# Recognizing the helices and loops of a polyketide cyclase

A surface that mixes exposed hydrocarbon, carboxylates and open loop backbone poses a problem of solvation. A binder gains by covering the nonpolar groups, but must compensate each polar group it deprives of water. Such a site lies on a polyketide cyclase from Phytohabitans, approached here by a 78-residue minibinder, mainly through its first helix and fourth strand. None of these binders has been made or assayed; all structures and binding effects are predictions.

Target sequence: MEISGRYGFHAPSEVVFNNLTDPDRVHRWLPLGVSLERCGPDRVRVVAPVGSAECEVDAAVEDMRLTLRSVDAPHVHGTAVVEDDPAGGSRVQVVVSAEGVDLDPRIVRDVLDETMGQLCSDVDDNFNTG

Starting binder: SKKERQARVVLIYNFIVQFLKKQEKGGEVVGVDVEELSDDLTLLSIYFRAKSGKDIFVFLLINFEERTVDMKVIEEDN

Predicted starting complex, target first:
């Protein structure tokens, strides 16, 4: 399964990317009941009510790209790329890929849309609050 | 808003039901209850009957202010 989405932001790309990768802000926009626990330098555990999964984190600052990739099966990874929008502000392109996972793509997309909406709200709060 | 919170409850409900159907390799929801304990606190109760005949009761305490979900599961084999 592969799900993608593009999401617009009012803030410049570097502000959005900093918000996206800030470990002290992630709890503000992750889905309800989901948290991250640090396991190592480039490793986090995604914790949800139904279970947890350990992921490798790759933040490529020069490309404004963040990738999370599950360590164990089922293999799931997500990539977010932030870029400036020629019309103003910025946008984030997200791709979520899952192999060997039998999840309804519509439910996954709804979760993605909700999560990115929360990120947008957090970026607006952070950017405007000074 | 109440509409946004209701949508989030539905989203959680859909995810949990999908998870239960996958875990139990089939089944159906035979009861659901949503109780708004306060503006920020909702109790979602799901009564699921697995294809095996096992009964699974899932209780989810959703705190919109703290953004937490506390889950309790009770299973009864038949």
């Amino acid at each position: 399964m592969e799900i993608s989405g593009r999401y617009g932001f009012h803030a410049p790309s570097e502000v959005v990317f900093n918000n996206l990768t800030d470990p002290d802000r992630v709890h503000r926009w992750l889905p309800l009941g989901v948290s991250l626990e640090r396991c190592g330098p480039d490793r986090v555990r995604v914790v949800a009510p139904v279970g947890s999964a350990e992921c490798e984190v790759d933040a490529a600052v020069e490309d404004m790209r963040l990738t999370l990739r599950s360590v164990d099966a089922p293999h799931v990874h997500g990539t977010a790329v932030v870029e400036d929008d020629p019309a103003g502000g910025s946008r984030v392109q997200v791709v979520v890929s899952a192999e060997g996972v039998d999840l309804d793509p519509r439910i996954v997309r709804d979760v993605l849309d909700e999560t990115m909406g929360q990120l947008c709200s957090d970026v607006d709060d952070n950017f405007n609050t000074g | 808003s109440k509409k946004e919170r209701q949508a989030r409850v539905v989203l959680i409900y859909n995810f949990i039901v999908q998870f239960l159907k996958k875990q139990e390799k089939g089944g159906e929801v035979v009861g659901v209850d949503v109780e708004e304990l306060s503006d920020d606190l909702t109790l979602l109760s799901i009564y699921f009957r697995a294809k095996s005949g096992k009964d699974i009761f899932v209780f989810l305490l959703i705190n919109f202010e703290e953004r937490t979900v506390d889950m309790k599961v009770i299973e009864e084999d038949n």

Each variant is built from and compared with the parent sequence, the best design up to that point. Substitutions always refer to the binder.

## 1. L11I+R67E

When L11I+R67E is introduced, predicted binding declines sharply. In the parent, helical L11 lies against target D110, V111 and E114, while R67, on the strand, hydrogen-bonds to target Q118 and the backbone of L30 and G33. The variant yields no reliable bound structure, and the effects of altered branching and charge reversal cannot be separated.

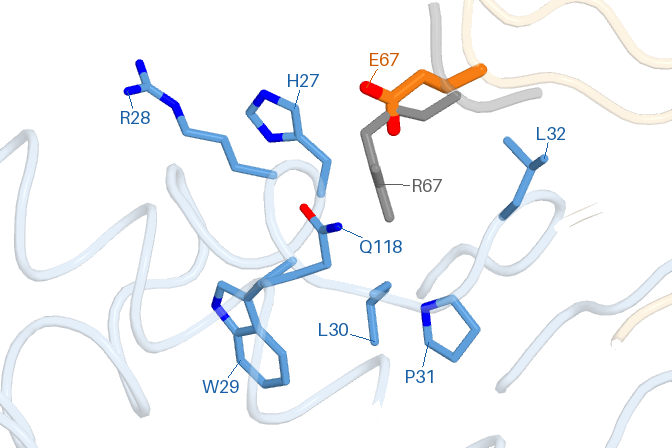
R67E near target H27 to L32 and Q118, with the old side chain gray, the new one orange and target residues blue. Dashes in these pictures mark polar contacts in a single prediction; the text goes by what most predictions agree on, which may be fewer bonds.

## 2. R67Q

It would seem that R67Q leaves predicted affinity lower. Glutamine still meets target L32 but loses the hydrogen bonds to L30, G33 and Q118, probably because it lacks arginine's reach and array of donors. A new salt bridge between binder K22 and target D102 does not compensate.

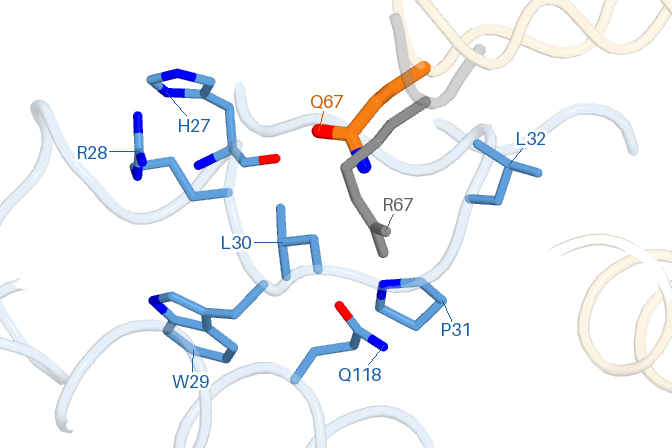
R67Q beside target L30, L32 and Q118.

## 3. I16V

The I16V variant is predicted to perform worse than the parent sequence. Both residues only graze target V50 from the helix, so the contacts do not explain the loss. The missing carbon may matter to the binder's own packing.

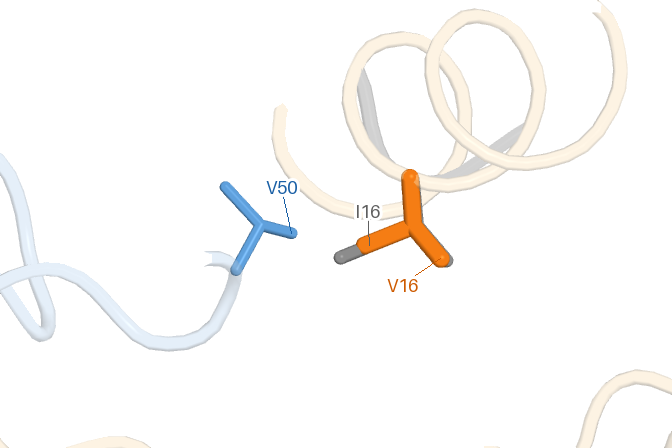
I16V with target V50.

## 4. N14K+F19Y

Computed against the parent sequence, N14K+F19Y is positive for binding, and both substitutions are carried forward. These helix positions keep their partners, target I107 for K14 and target V50 for Y19. Lysine brings a longer aliphatic stem and a positive charge near an acidic surface, while tyrosine preserves the aromatic ring and adds a hydroxyl. Either could account for the gain.

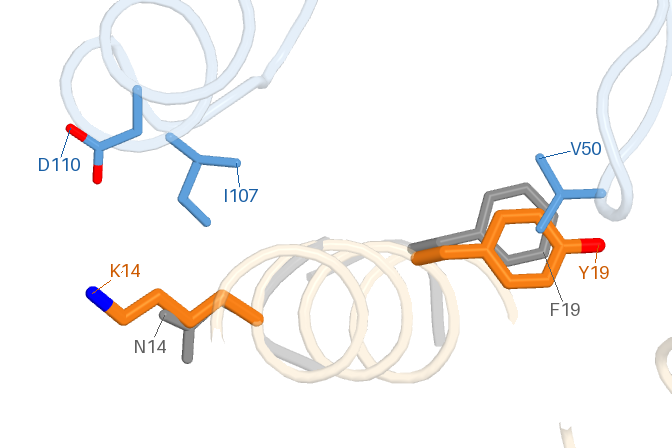
N14K+F19Y with target V50, I107 and D110.

## 5. E4K+A7R

Following E4K+A7R, the modelled complex shows improved binding, and the pair joins the parent sequence. Neither original residue, early in the helix, holds a lasting contact with the target. R7 now forms a salt bridge with target E114, and K4 brushes target S121. The ion pair is a plausible cause, although removing the acid at position 4 may also help.

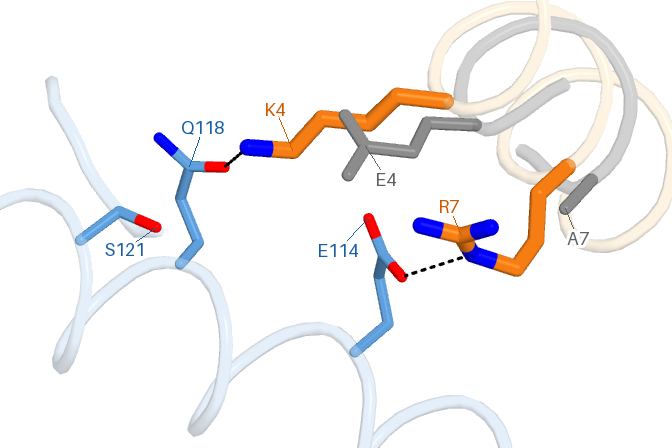
E4K+A7R with target E114, Q118 and S121.

## 6. L11G+Y19N

Carrying L11G+Y19N, the binder is expected to interact far more weakly than its parent. The side chains that cover target D110 and E114 (L11) and target V50 (Y19) are lost, and no dependable binding geometry emerges. Both substitutions remove nonpolar surface, and glycine may also loosen the helix.

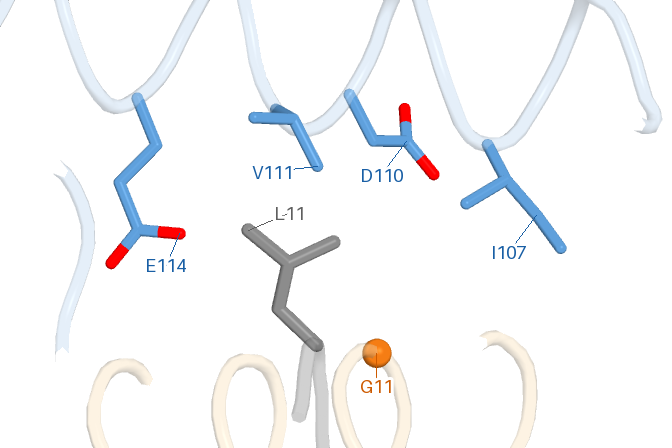
L11G opposite target I107, D110, V111 and E114.

## 7. K22R+R67E

When K22R+R67E enters the parent sequence, computed binding declines. Helix position 22 exchanges a marginal contact with target D102 for packing against target V101. E67 retains target L32 but loses contact with R28 and the hydrogen bonds to the backbone of H27, L30 and G33. The salt bridge from binder R8 to target E114 also disappears. A carboxylate cannot donate to backbone carbonyls, which makes R67E the likelier cause, though it is not isolated here.

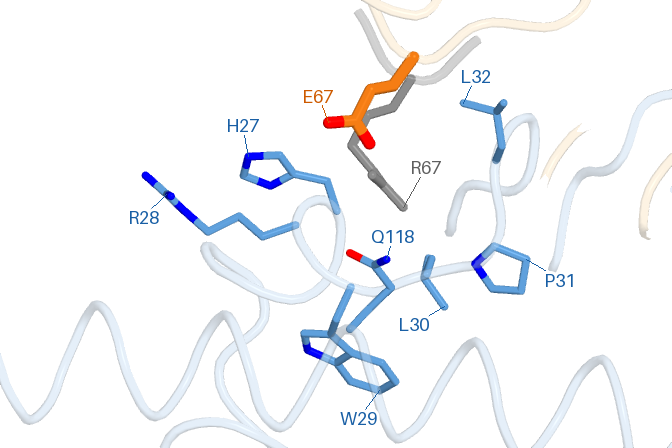
R67E beside target H27, R28, L30 and L32.

## 8. Q18L

Q18L appears to lower the modelled affinity. From the helix, Q18 rests against target L103, D104 and I107 and hydrogen-bonds to the D104 backbone. Leucine keeps both aliphatic neighbours but cannot make that bond, and its greater hydrophobicity apparently does not repay the loss.

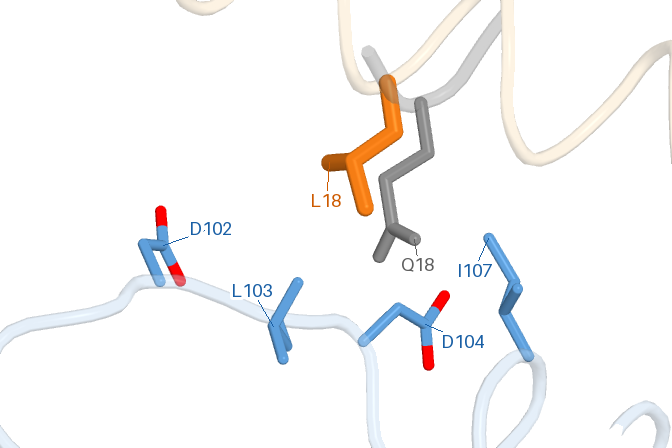
Q18L among target L103, D104 and I107.

## 9. M71N

Against the target, M71N is predicted to fare far worse than the parent sequence. On the strand, methionine covers target P49 and V50, whereas asparagine offers a hydrogen bond to the P49 backbone. Binder I16 gains contact with target V50, but binder R67 loses its main-chain bond to target G33. The new polar contact seems a poor exchange for nonpolar cover.

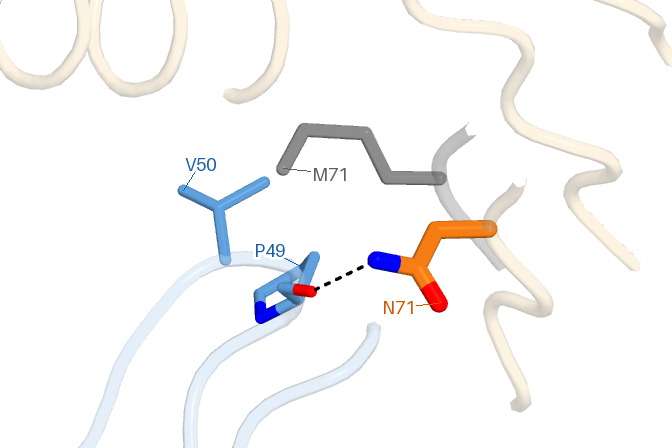
M71N with target P49 and V50.

## 10. R7K+F15R

The computed outcome of R7K+F15R, both in the helix, is strongly negative for binding. K7 preserves the salt bridge to target E114. F15 lightly touches target V50 and I107, whereas R15 reaches target V111 and hydrogen-bonds to the L32 backbone. The cost of desolvating a charge among these nonpolar groups is a likely explanation, although R7K may contribute.

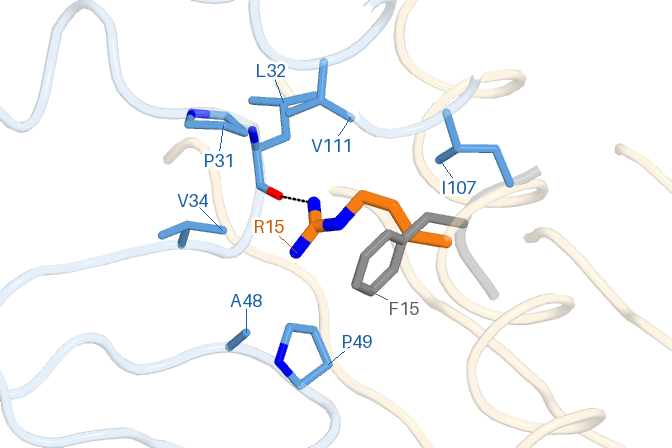
F15R among target L32, P49, I107 and V111.

## 11. R67H

Following R67H, the complex shows impaired binding in the model. Histidine keeps contact with target R28 and L32 and the hydrogen bond to the H27 backbone, but loses those to L30 and G33. Binder R8 also trades its hydrogen bond to target Q118 for simple packing. The compact imidazole seems unable to span the backbone groups that arginine reaches.

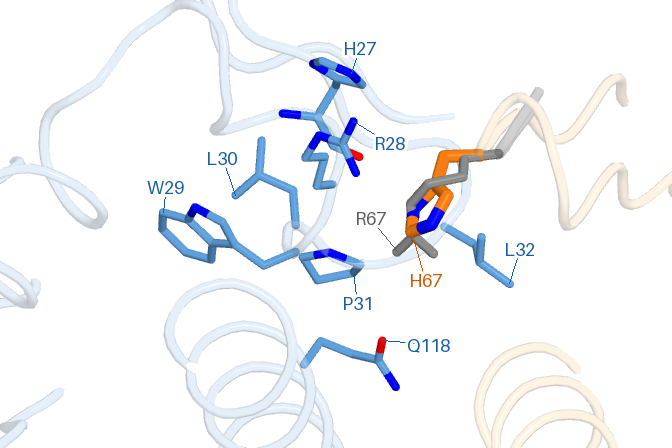
R67H near target H27, R28, L30 and L32.

## 12. V69Q

With V69Q, the binder's predicted interaction is much weaker than the parent's. Valine, on the strand, fits against target L32, G33 and P49, of which glutamine keeps only G33. Nearby, binder R67 loses its bonds to the target backbone at H27 and L30, and binder R8 its bond to target Q118. New packing by binder R8, F15 and I16 does not offset this, suggesting that the longer polar side chain unsettles the wider interface.

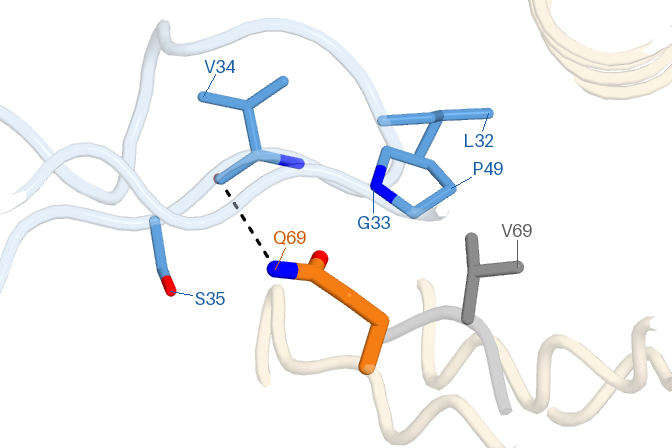
V69Q facing target L32, G33 and P49.

## 13. L11V+F15I

When L11V+F15I is placed in the helix, predicted binding falls. Leucine's firm contact with target D110 and E114 gives way to valine's glancing contact with D110 and V111. Position 15 remains loosely engaged, shifting from target V50 and I107 to I107 and V111. Shorter reach may be responsible, as may the modest helix propensity of β-branched residues.

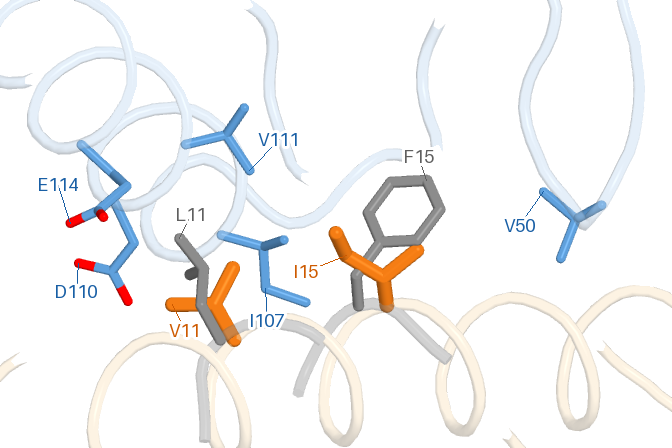
L11V+F15I with target V50, I107, D110, V111 and E114.

## 14. V69A

It would seem that V69A leaves computed affinity far lower. Alanine loses target L32 and only skims G33 and P49. Together with V69Q, this suggests that the position needs both nonpolar character and enough volume to fill the space between the target loops.

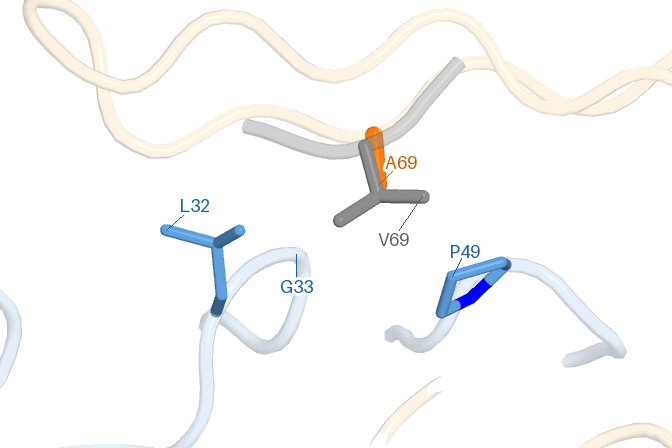
V69A facing target L32, G33 and P49.

## 15. K22N

The K22N variant is predicted to outperform the parent sequence and takes its place. Lysine makes only marginal contact with target D102, whereas asparagine hydrogen-bonds to that residue's backbone. A short amide probably sacrifices less conformational freedom in engaging this loop than a long, flexible cation would.

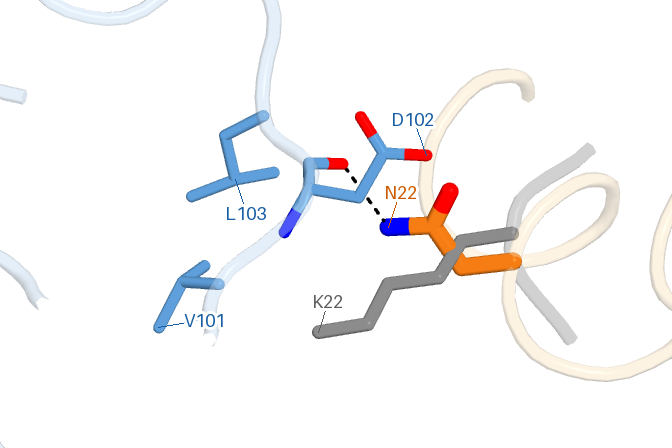
K22N beside target V101, D102 and L103.

## 16. R67W+V69Y

Computed against the new parent, R67W+V69Y is strongly negative for binding. The parent's R67 bonds to the target backbone at L30 and G33, and its V69 nestles against target L32, G33 and P49. The variant cannot be placed on the target with confidence. Large rings may crowd the strand away from the loops, but neither can be blamed individually.

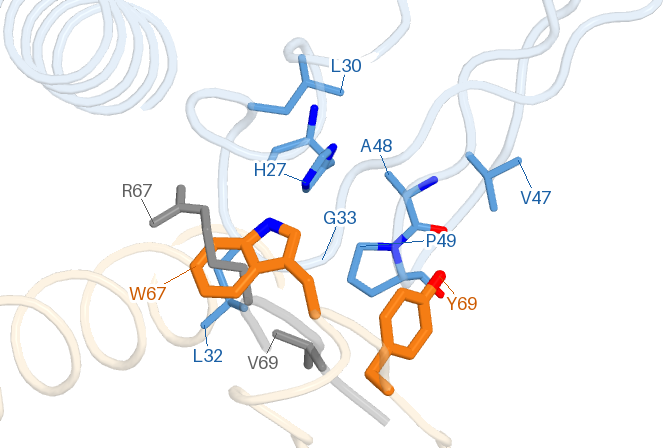
R67W+V69Y with target L30, L32, G33 and P49.

## 17. R8Q

Following R8Q, modelled binding improves, and the substitution is retained. In the helix, arginine forms a salt bridge with target E114 and a hydrogen bond to Q118. Glutamine gives these up, keeps the contact with target L32, and both lies against and hydrogen-bonds to E114. With binder R7 already paired to that carboxylate, a neutral donor may fit at a lower cost in desolvation and charge repulsion.

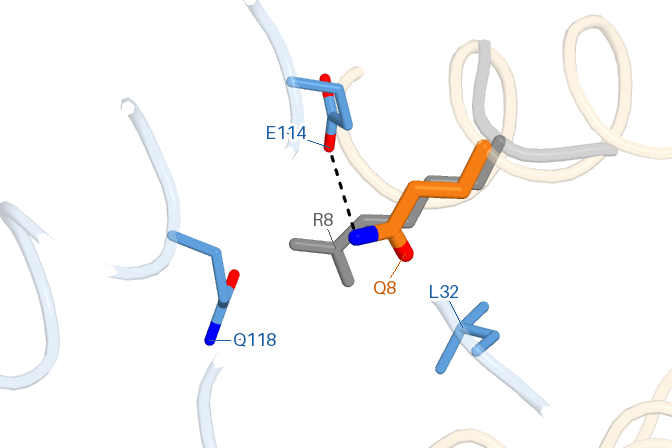
R8Q with target L32, E114 and Q118.

## 18. R67F

Carrying R67F, the binder is expected to hold the target more weakly than its parent does. Phenylalanine preserves contact with target L32 and the main-chain bond to G33, but its ring cannot donate hydrogen bonds to the backbone of H27, R28 and L30, the probable source of the loss. Target Q118 meanwhile switches its hydrogen bond from binder K4 to binder Q8.

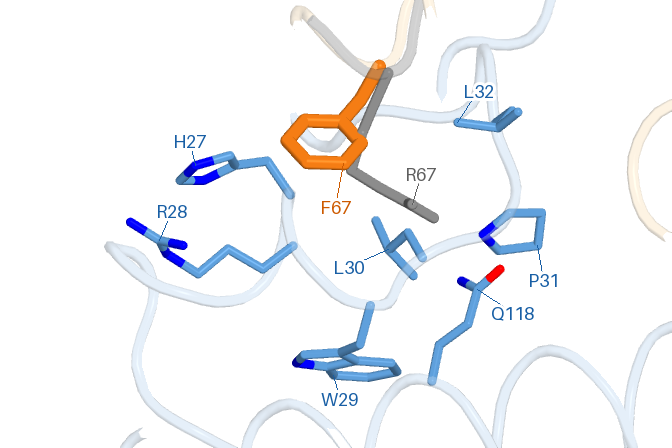
R67F near target H27, R28, L30, L32 and Q118.

## The final design

The best design is variant 17, which carries E4K+A7R+R8Q+N14K+F19Y+K22N. It is predicted to bind far better than the starting binder, and its interface is modelled with confidence.

Final binder: SKKKRQRQVVLIYKFIVQYLKNQEKGGEVVGVDVEELSDDLTLLSIYFRAKSGKDIFVFLLINFEERTVDMKVIEEDN

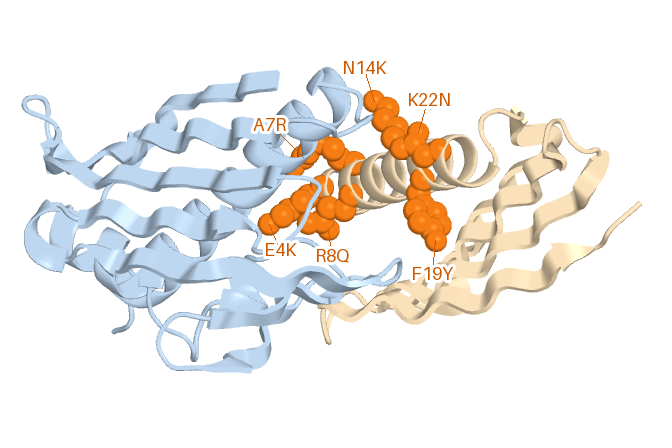
The whole final complex, with the target pale blue, the binder pale orange and side chains that differ from the start as orange spheres.

## What this target wants from a binder

On the binder's strand, the predictions favor arginine at 67, donating hydrogen bonds to the target backbone at H27, R28 and L30 while its main chain pairs with target G33. No replacement tried matches it. They also favor a compact, branched hydrophobe at 69, against target L32, G33 and P49, and methionine at 71 over target P49 and V50.

Along the helix, they favor keeping leucine at 11 and aromatic rings at 15 and 19, although these positions change only in paired substitutions. Binder I12 and the loop residue F64 also cover target L32 but are never varied. Neutral amides are preferred at 8, 18 and 22, facing target E114, I107 and D102 respectively. Cations at 4, 7 and 14 also arrive through paired substitutions, and in the final model they bond to target Q118, E114 and D110 in that order.

The predictions disfavor shrinking position 69, placing polar side chains at 69 or 71, and giving up the guanidinium at 67. Less directly, they argue against glycine or β-branching at 11, a charge at 15, and bulky rings at 67 and 69 together.